A tryptophan on one of the target's strands is the landmark of this site, which also includes neighbouring strands, loops and a little helix. The target is an endo/exonuclease/phosphatase domain-containing protein from Heligmosomoides polygyrus, and the binder is a 64-residue minibinder. Nothing here has been assayed: all structures and effects on binding are model predictions.

Target sequence: MRGLPRAERPRPKKLVRMGTLNVGTMTGRSREVADLMKRRRIEVLCLQETRWKGAKAKEIGEGVKLFYNGVDTKRNGVGIAVAESLKDSVTAVQRISDRIMSLRLDTKEGYWTVMSVYAP

Starting binder: MSYSALVVPFRPRGSDRLVVFAIPLPRARPRTLSEILIDPDRPDRLLEIVERDDGTRIPIPVDD

Predicted structure:
């Protein structure tokens, strides 16, 4: 008996790169964060200590969209930044507190829930 | 004690299986970046980006 039929050759596949960063403050650092994501090819970056008030989303450069949640400008604050390639995949945002938020992403590979958590 | 984790629940397309990627992290310090690589086809294998002494960054499997 000769060998098995040739298996389908695996395609090069995209690994999903994610990160987490205590940014210390987002004030004056939006472009720095966007540049970091581009340089490191990070698709989703969870952020802590943003110290931005509000429950908002904002374009911060390089096609990166930042979803954030915070109570004041002095402490805490969380965010999740999403690269341009995944912006349209975001299907839900849950802003639980100034220390916890999540995004749901619907991609061809499946459904992701990404949580940004800061427990001081 | 303070605690941080990178927690990423993932449900592969066409599956009712749920896989949770969770890495305990050191207490967050300003500007300390942690990175992981996830292979959606191998959700049982998580890769962490580690910087070597020569400055190169390589993916290493995260062990149980």
């Amino acid at each position: 008996m000769r060998g098995l039929p040739r298996a389908e050759r695996p395609r090069p596949k995209k690994l999903v790169r994610m990160g987490t960063l205590n940014v210390g403050t987002m004030t004056g650092r939006s472009r720095e964060v966007a540049d970091l994501m581009k340089r490191r090819r990070i698709e989703v970056l969870c952020l802590q200590e943003t110290r931005w008030k509000g429950a908002k989303a904002k374009e911060i450069g390089e096609g990166v969209k930042l979803f954030y949640n915070g109570v004041d400008t002095k402490r805490n604050g969380v965010g999740i930044a999403v690269a341009e390639s995944l912006k349209d995949s975001v299907t839900a945002v849950q802003r639980i507190s100034d220390r916890i938020m999540s995004l749901r992403l619907d991609t061809k590979e499946g459904y992701w829930t990404v949580m940004s958590v800061y427990a001081p | 004690m303070s605690y941080s984790a990178l927690v990423v629940p993932f449900r592969p397309r066409g599956s009712d299986r749920l896989v949770v990627f969770a890495i305990p992290l050191p207490r967050a310090r300003p500007r300390t970046l942690s990175e992981i690589l996830i292979d959606p086809d191998r959700p049982d294998r998580l890769l962490e980006i580690v910087e070597r002494d020569d400055g190169t960054r390589i993916p290493i499997p995260v062990d149980d």

Each candidate makes replacements in the reference, the best binder so far, and is compared with it.

## Candidate 1

Q: Binder Phe10 rests on target Glu109 through Trp112, and binder Arg13 forms a salt bridge with target Asp106. The binder's Leu37 touches target Leu15 and Arg17, and its Arg57 adjoins target Arg40. What does F10N/R13Y/L37M/R57Y do?

A: Predicted affinity decreases, and the reference stays. No reliable pose emerges. Losing an aromatic ring and a salt bridge together may be too much, but no single replacement can be blamed.

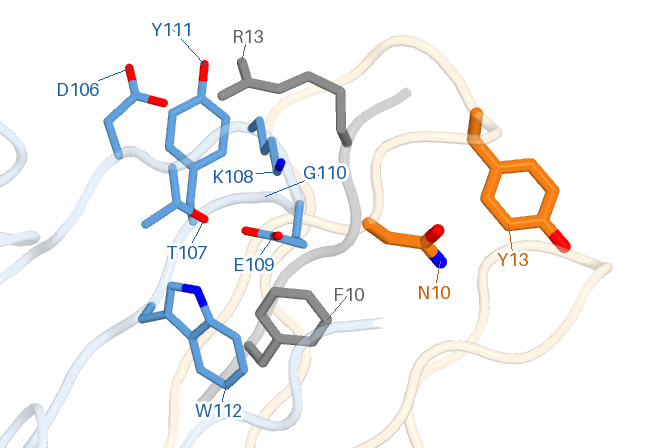
F10N and R13Y, laid onto the earlier pose near target Asp106 through Trp112, with old side chains gray, new ones orange and target residues blue. These views use one predicted model apiece and draw its polar contacts as dashes; the description keeps to bonds found in a majority of the models.

## Candidate 2

Q: Binder Arg31 makes a backbone hydrogen bond to target Asn22 and sits near the like-charged target Arg29. How does F10L/R31I, which also removes the ring beside target Trp112, fare?

A: It scores level with the reference, which is retained. The pose shifts: binder Leu10 loses steady contact and nearby backbone bonds break, while binder Ile31 meets target Leu21, Leu36 and Leu45. New hydrophobic packing may offset the losses.

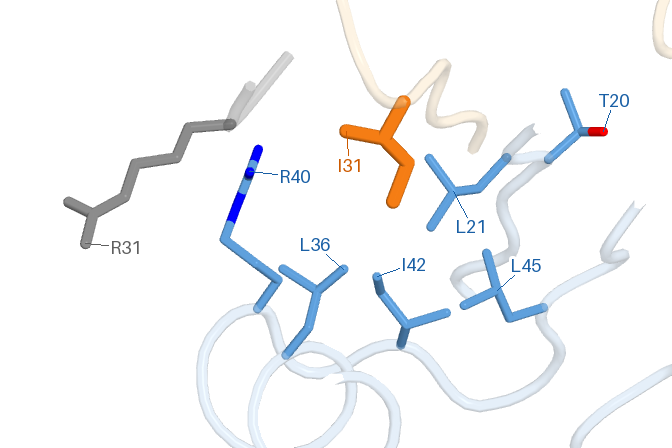
R31I near target Leu21, Leu36 and Leu45, with the old binder laid onto the new pose.

## Candidate 3

Q: Binder Ile36 pairs its backbone with target Met18 and packs against it, while binder Arg29 has no lasting contact. What of R13S/R29S/I36M/R57Q, which also replaces the arginines facing target Asp106 and Arg40?

A: It is inferior by the score and is dropped. Its placement is uncertain, so contacts cannot explain why. Methionine may support the strand less well than β-branched isoleucine.

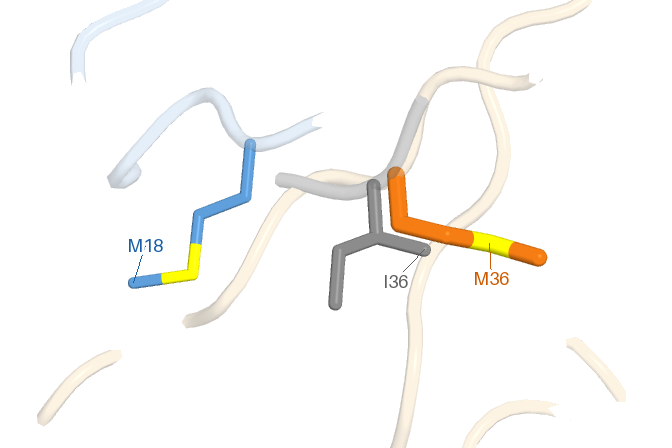
I36M beside target Met18.

## Candidate 4

Q: Binder Pro9 lies against target Thr113 and hydrogen-bonds to its backbone; binder Pro30 grazes target Asn22. What follows from P9S/P30T?

A: Predicted affinity increases, making this the reference. Binder Ser9 keeps the backbone bond without the packing, and binder Thr30 still only grazes. Serine has the backbone NH that proline lacks, which probably suits strand pairing.

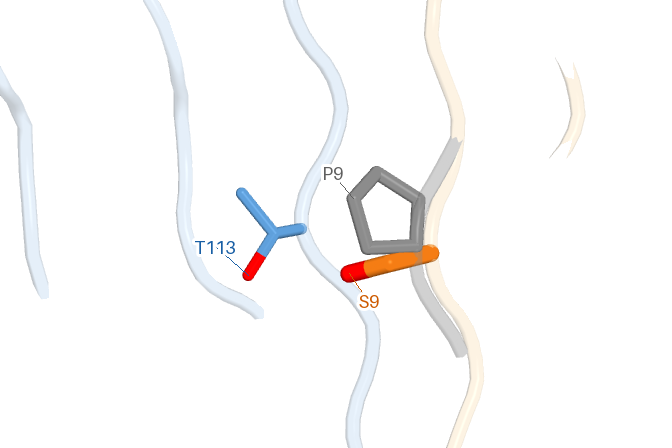
P9S beside target Thr113.

## Candidate 5

Q: Binder Pro12 brushes target Glu109 and Gly110, which binder Phe10 also contacts. Binder Leu37 lies on target Leu15 and Arg17. How does F10W/P12L/L37D compare?

A: It scores below the reference and is discarded, with no dependable pose. Tryptophan might crowd the target's turn, and aspartate is a poor strand former, but these remain guesses.

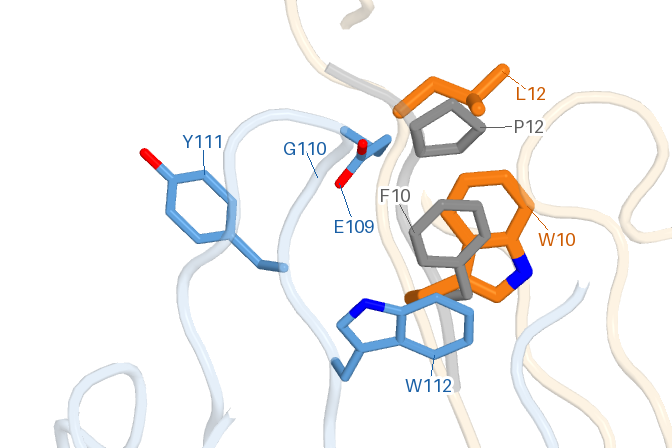
F10W and P12L near target Glu109 through Trp112.

## Candidate 6

Q: Binder Thr30 only skims target Asn22. What happens when T30P restores the proline?

A: Predicted affinity is essentially unchanged, and threonine stays. Proline makes the same faint contact, which points to P9S as the source of the earlier gain.

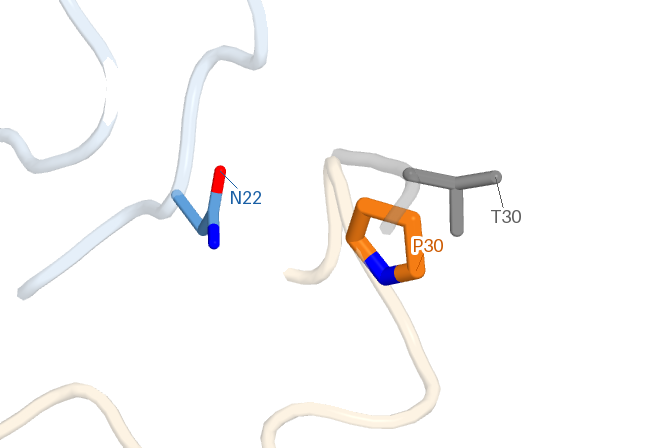
T30P beside target Asn22.

## Candidate 7

Q: The binder's Ser9 and Arg11 pair with the backbone of target Thr113 and Tyr111, respectively, and Arg11 also leans on that tyrosine. Its Thr30 skims target Asn22, and its Pro59 has no steady partner. What does S9P/R11Q/T30P/P59A do?

A: It scores far below the reference and is rejected. The model cannot place it with confidence. Returning to proline while changing binder Arg11 may undermine the strand pairing.

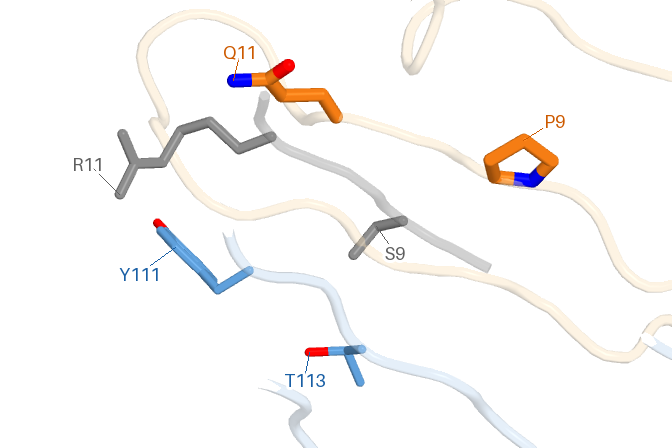
S9P and R11Q beside target Thr113 and Tyr111.

## Candidate 8

Q: Besides bridging to target Asp106, binder Arg13 hydrogen-bonds to target Thr107, Lys108, Glu109 and Tyr111. Binder Phe10 covers target Glu109, Gly110 and Trp112. What is expected of F10Y/R13G?

A: The pair is expected to reduce affinity and is not kept. Binder Tyr10 preserves the packing and adds a hydrogen bond to the backbone of target Glu109, while binder Gly13 retains only its backbone bond to that residue. Glycine may loosen the loop, though tyrosine could also be responsible.

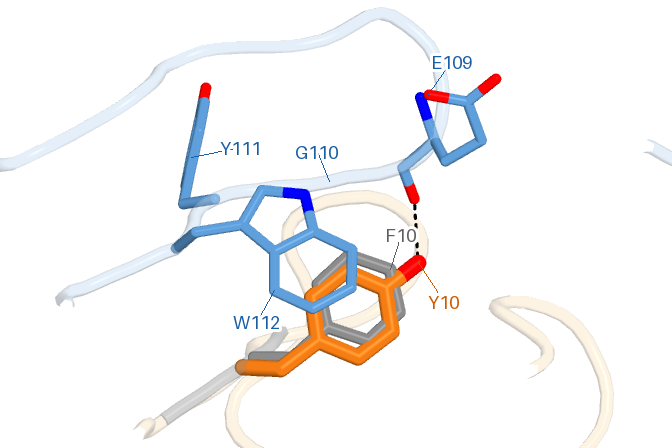
F10Y near target Glu109 through Trp112.

## Candidate 9

Q: F10M/R57T replaces the ring on target Glu109, Gly110 and Trp112, along with the positive charge beside target Arg40. What results?

A: The score is about even, so the reference holds. Binder Met10 reaches only target Trp112, and binder Thr57 makes no lasting contact. Either both replacements are mild, or relief of repulsion balances lost packing.

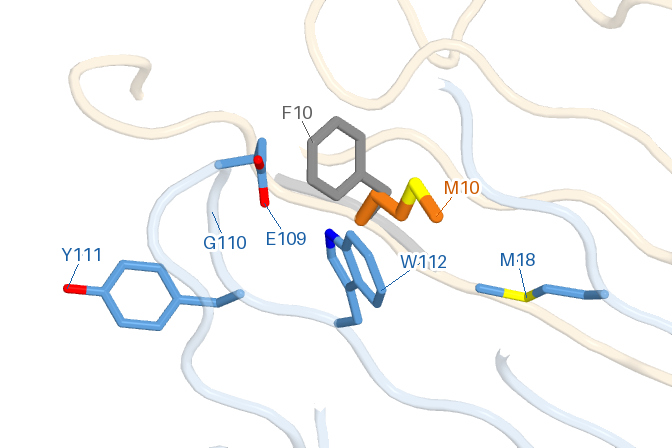
F10M near target Met18 and Glu109 through Trp112.

## Candidate 10

Q: What does R13A do alone, given binder Arg13's salt bridge and hydrogen bonds along target Asp106 through Tyr111?

A: Predicted affinity barely moves, and arginine remains. Binder Ala13 keeps just the backbone bond to target Glu109. The side chain's network apparently adds little, so its loss alone is unlikely to explain candidates 1, 3 or 8.

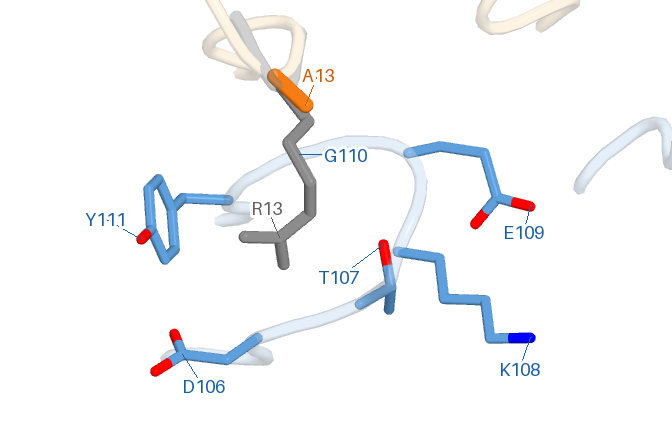
R13A near target Asp106 through Tyr111.

## Candidate 11

Q: The binder's Phe10 meets target Trp112, its Thr30 skims target Asn22, and its Leu37 touches target Leu15 and Arg17. How does F10L/T30N/L37V rank?

A: By the score it is inferior, and it is set aside without a trustworthy pose. Leucine at binder position 10 was tolerated alongside Ile31, whose compensating packing is absent here. The other replacements may contribute too.

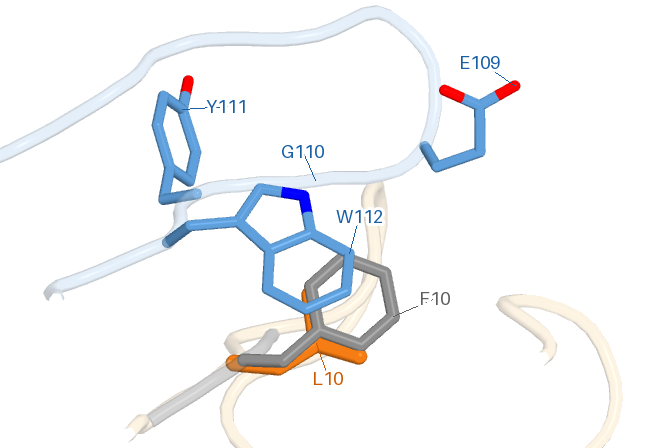
F10L near target Glu109 through Trp112.

## Candidate 12

Q: Binder Arg57 lies against the like-charged target Arg40. What is the effect of R57L?

A: It scores much like the reference and is not adopted. Leucine keeps the packing without the charge, suggesting that the repulsion costs little.

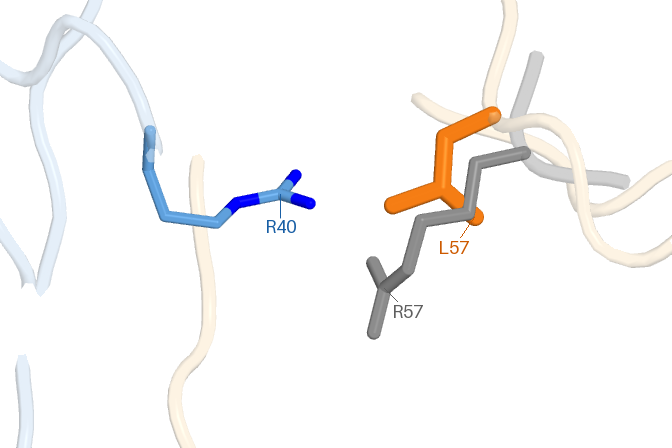
R57L beside target Arg40.

## Candidate 13

Q: Binder Ser34 pairs with the backbone of target Thr20. What does S34A change?

A: Removing the hydroxyl is expected to enhance affinity, and this becomes the reference. The backbone bond persists, binder Asp39 gains a salt bridge to target Lys13, and binder Arg57 leaves target Arg40. A small nonpolar side chain may seat the strand better, though the local contacts show no difference.

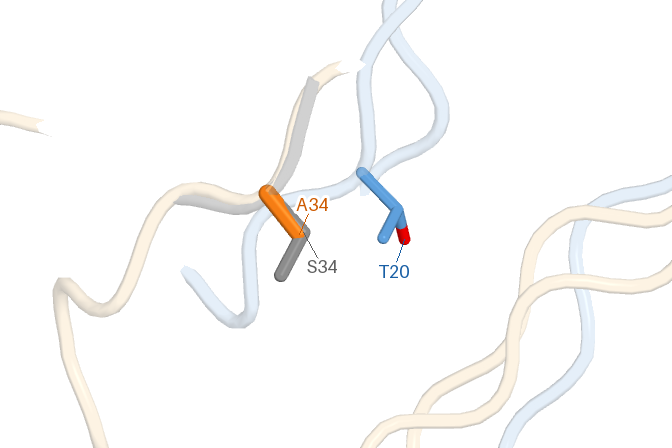
S34A beside target Thr20.

## Candidate 14

Q: Binder Leu37 now rests on target Arg17, and binder Asp53 has no steady partner. How does L37K/D53N do?

A: Predicted affinity stays about the same, as does the reference. Binder Lys37 lies along target Leu15 and Arg17, perhaps packing well enough to offset the like charge. Binder Asn53 makes no lasting contact.

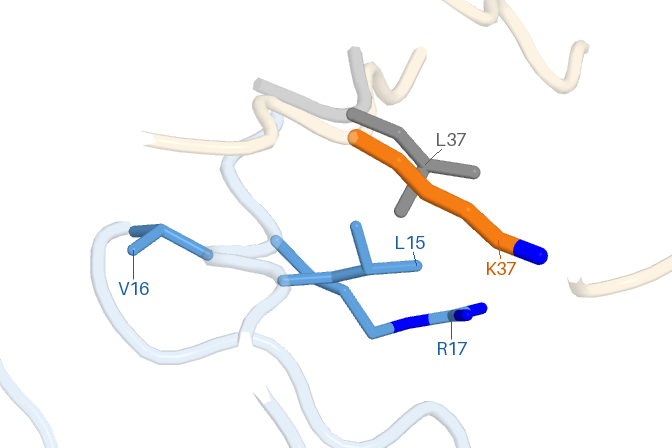
L37K near target Leu15, Val16 and Arg17.

## Candidate 15

Q: Binder Tyr3 packs against target Ala119 and pairs with its backbone. The binder's Ser9 and Ala34 pair with target Thr113 and Thr20. What about Y3F/S9P/A34S?

A: Predicted affinity decreases, so the candidate is dropped. All these backbone bonds survive, and binder Phe3 packs as tyrosine did. Undoing two earlier replacements is the likelier cause, though Y3F is not tested alone.

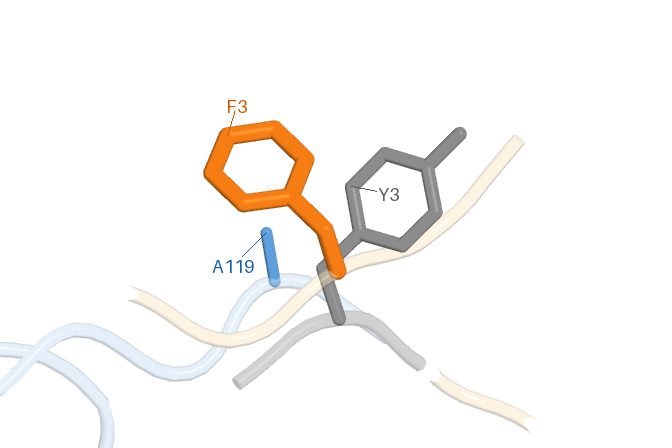
Y3F beside target Ala119.

## Candidate 16

Q: Binder Val7 pairs with the backbone of target Met115, while binder Arg27 and Ala28 have no steady contacts. How does V7I/R27G/A28S score?

A: It scores above the reference and replaces it. Binder Ile7 keeps the bond and adds packing against target Met115, plausibly through its extra carbon. The new loop residues have no lasting contacts but could contribute indirectly.

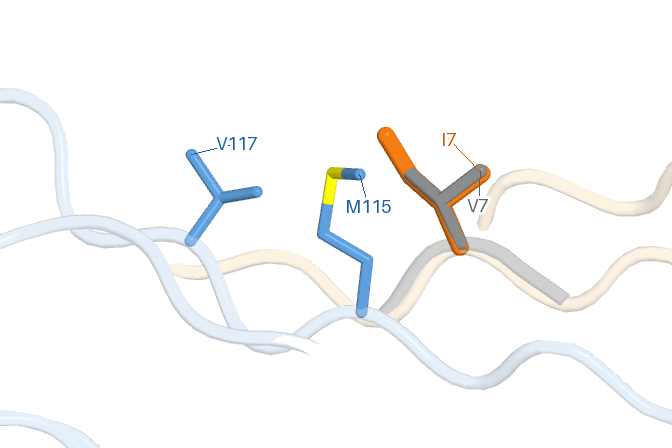
V7I near target Met115 and Val117.

## Candidate 17

Q: The binder's Leu37 touches target Leu15 and Arg17, and its Leu47 also touches that leucine. Its Arg29 grazes target Asn22, and its Leu18 has no steady partner. What does L18E/R29D/L37I/L47R yield?

A: This candidate is superior by the score and becomes the reference. Binder Ile37 keeps the same partners, binder Asp29 still grazes, and binder Glu18 and Arg47 have no steady contact. Isoleucine's strand preference or a more negative binder facing a basic target may help, but neither is isolated.

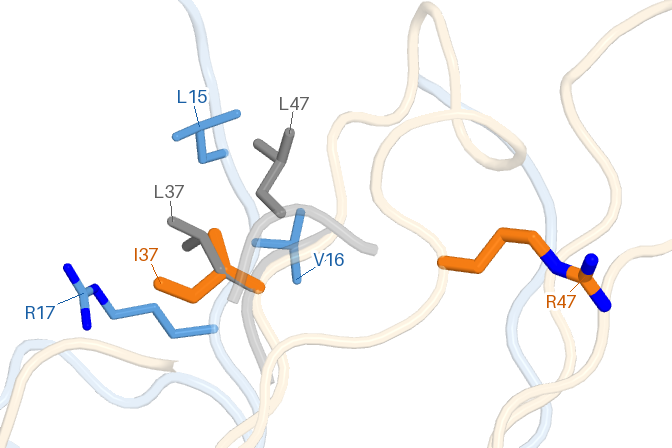
L37I and L47R near target Leu15, Val16 and Arg17.

## Candidate 18

Q: Binder Val50 sits in a loop without steady target contact. What does V50I do?

A: The score hardly differs, and valine stays. Isoleucine just reaches target Arg17 and Arg40, probably too lightly to matter.

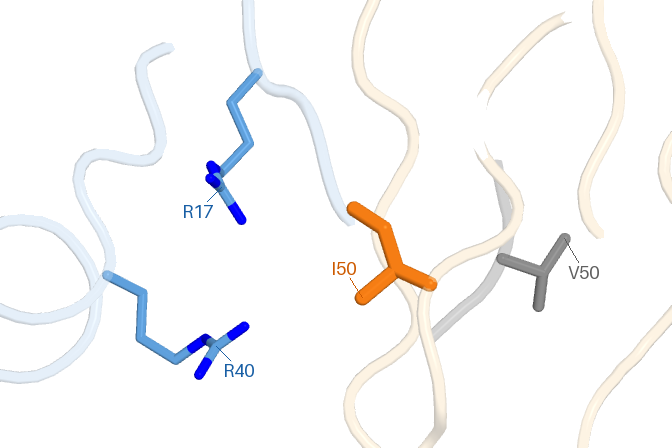
V50I near target Arg17 and Arg40.

## Candidate 19

Q: Neither binder Val20, on the second strand, nor binder Asp44, in a loop, contacts the target steadily. What comes of V20T/D44N?

A: Predicted affinity is about unchanged, and the reference stands. Both new residues remain off the interface, which likely explains the indifference.

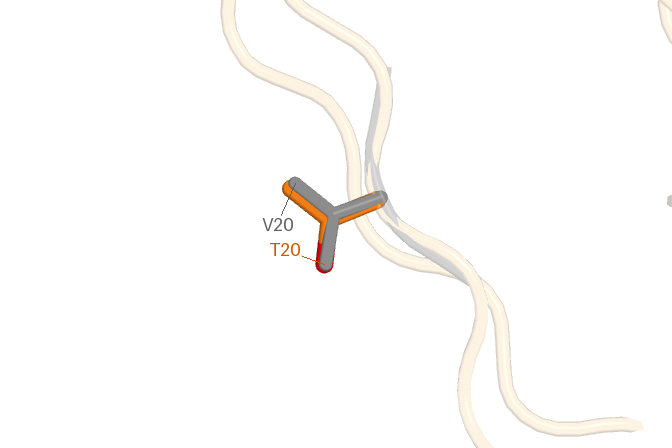
V20T, with no target residue close enough to be drawn.

## What the target wants

The best design is candidate 17, carrying V7I/P9S/L18E/R27G/A28S/R29D/P30T/S34A/L37I/L47R. It scores far above the start, with a confidently predicted interface.

Final binder: MSYSALIVSFRPRGSDREVVFAIPLPGSDTRTLAEIIIDPDRPDRLREIVERDDGTRIPIPVDD

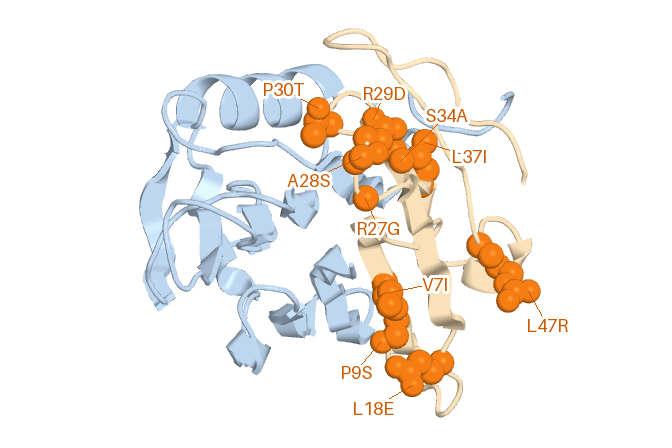
The whole final complex, with the target pale blue, the binder pale orange and side chains that differ from the start as orange spheres.

The predictions favor a binder that pairs backbone with two target strands. Binder positions 3 to 11 run along target Ala119 back to Tyr111, and positions 34 to 38 along target Thr20 back to Val16. Serine is preferred to proline at binder position 9, and alanine to serine at 34. Isoleucine at 7 and 37 packs on target Met115 and Leu15, respectively, although each arrived with other replacements.

The final model also puts the binder's hydrophobic Leu6, Val8, Phe10, Ile36 and Ile38 on the surface around target Met18 and Trp112. Its acidic Glu35 meets target Arg17 and Arg40, and its Asp39 meets target Lys13. Of these, only Phe10 and Ile36 were varied, and no candidate replacing either scored higher.

Binder Arg13's side chain appears dispensable, and positions 30, 50 and 57 tolerate the single replacements tried. The predictions argue against proline at binder position 9, and against changing several interface residues around positions 9 to 13 at once.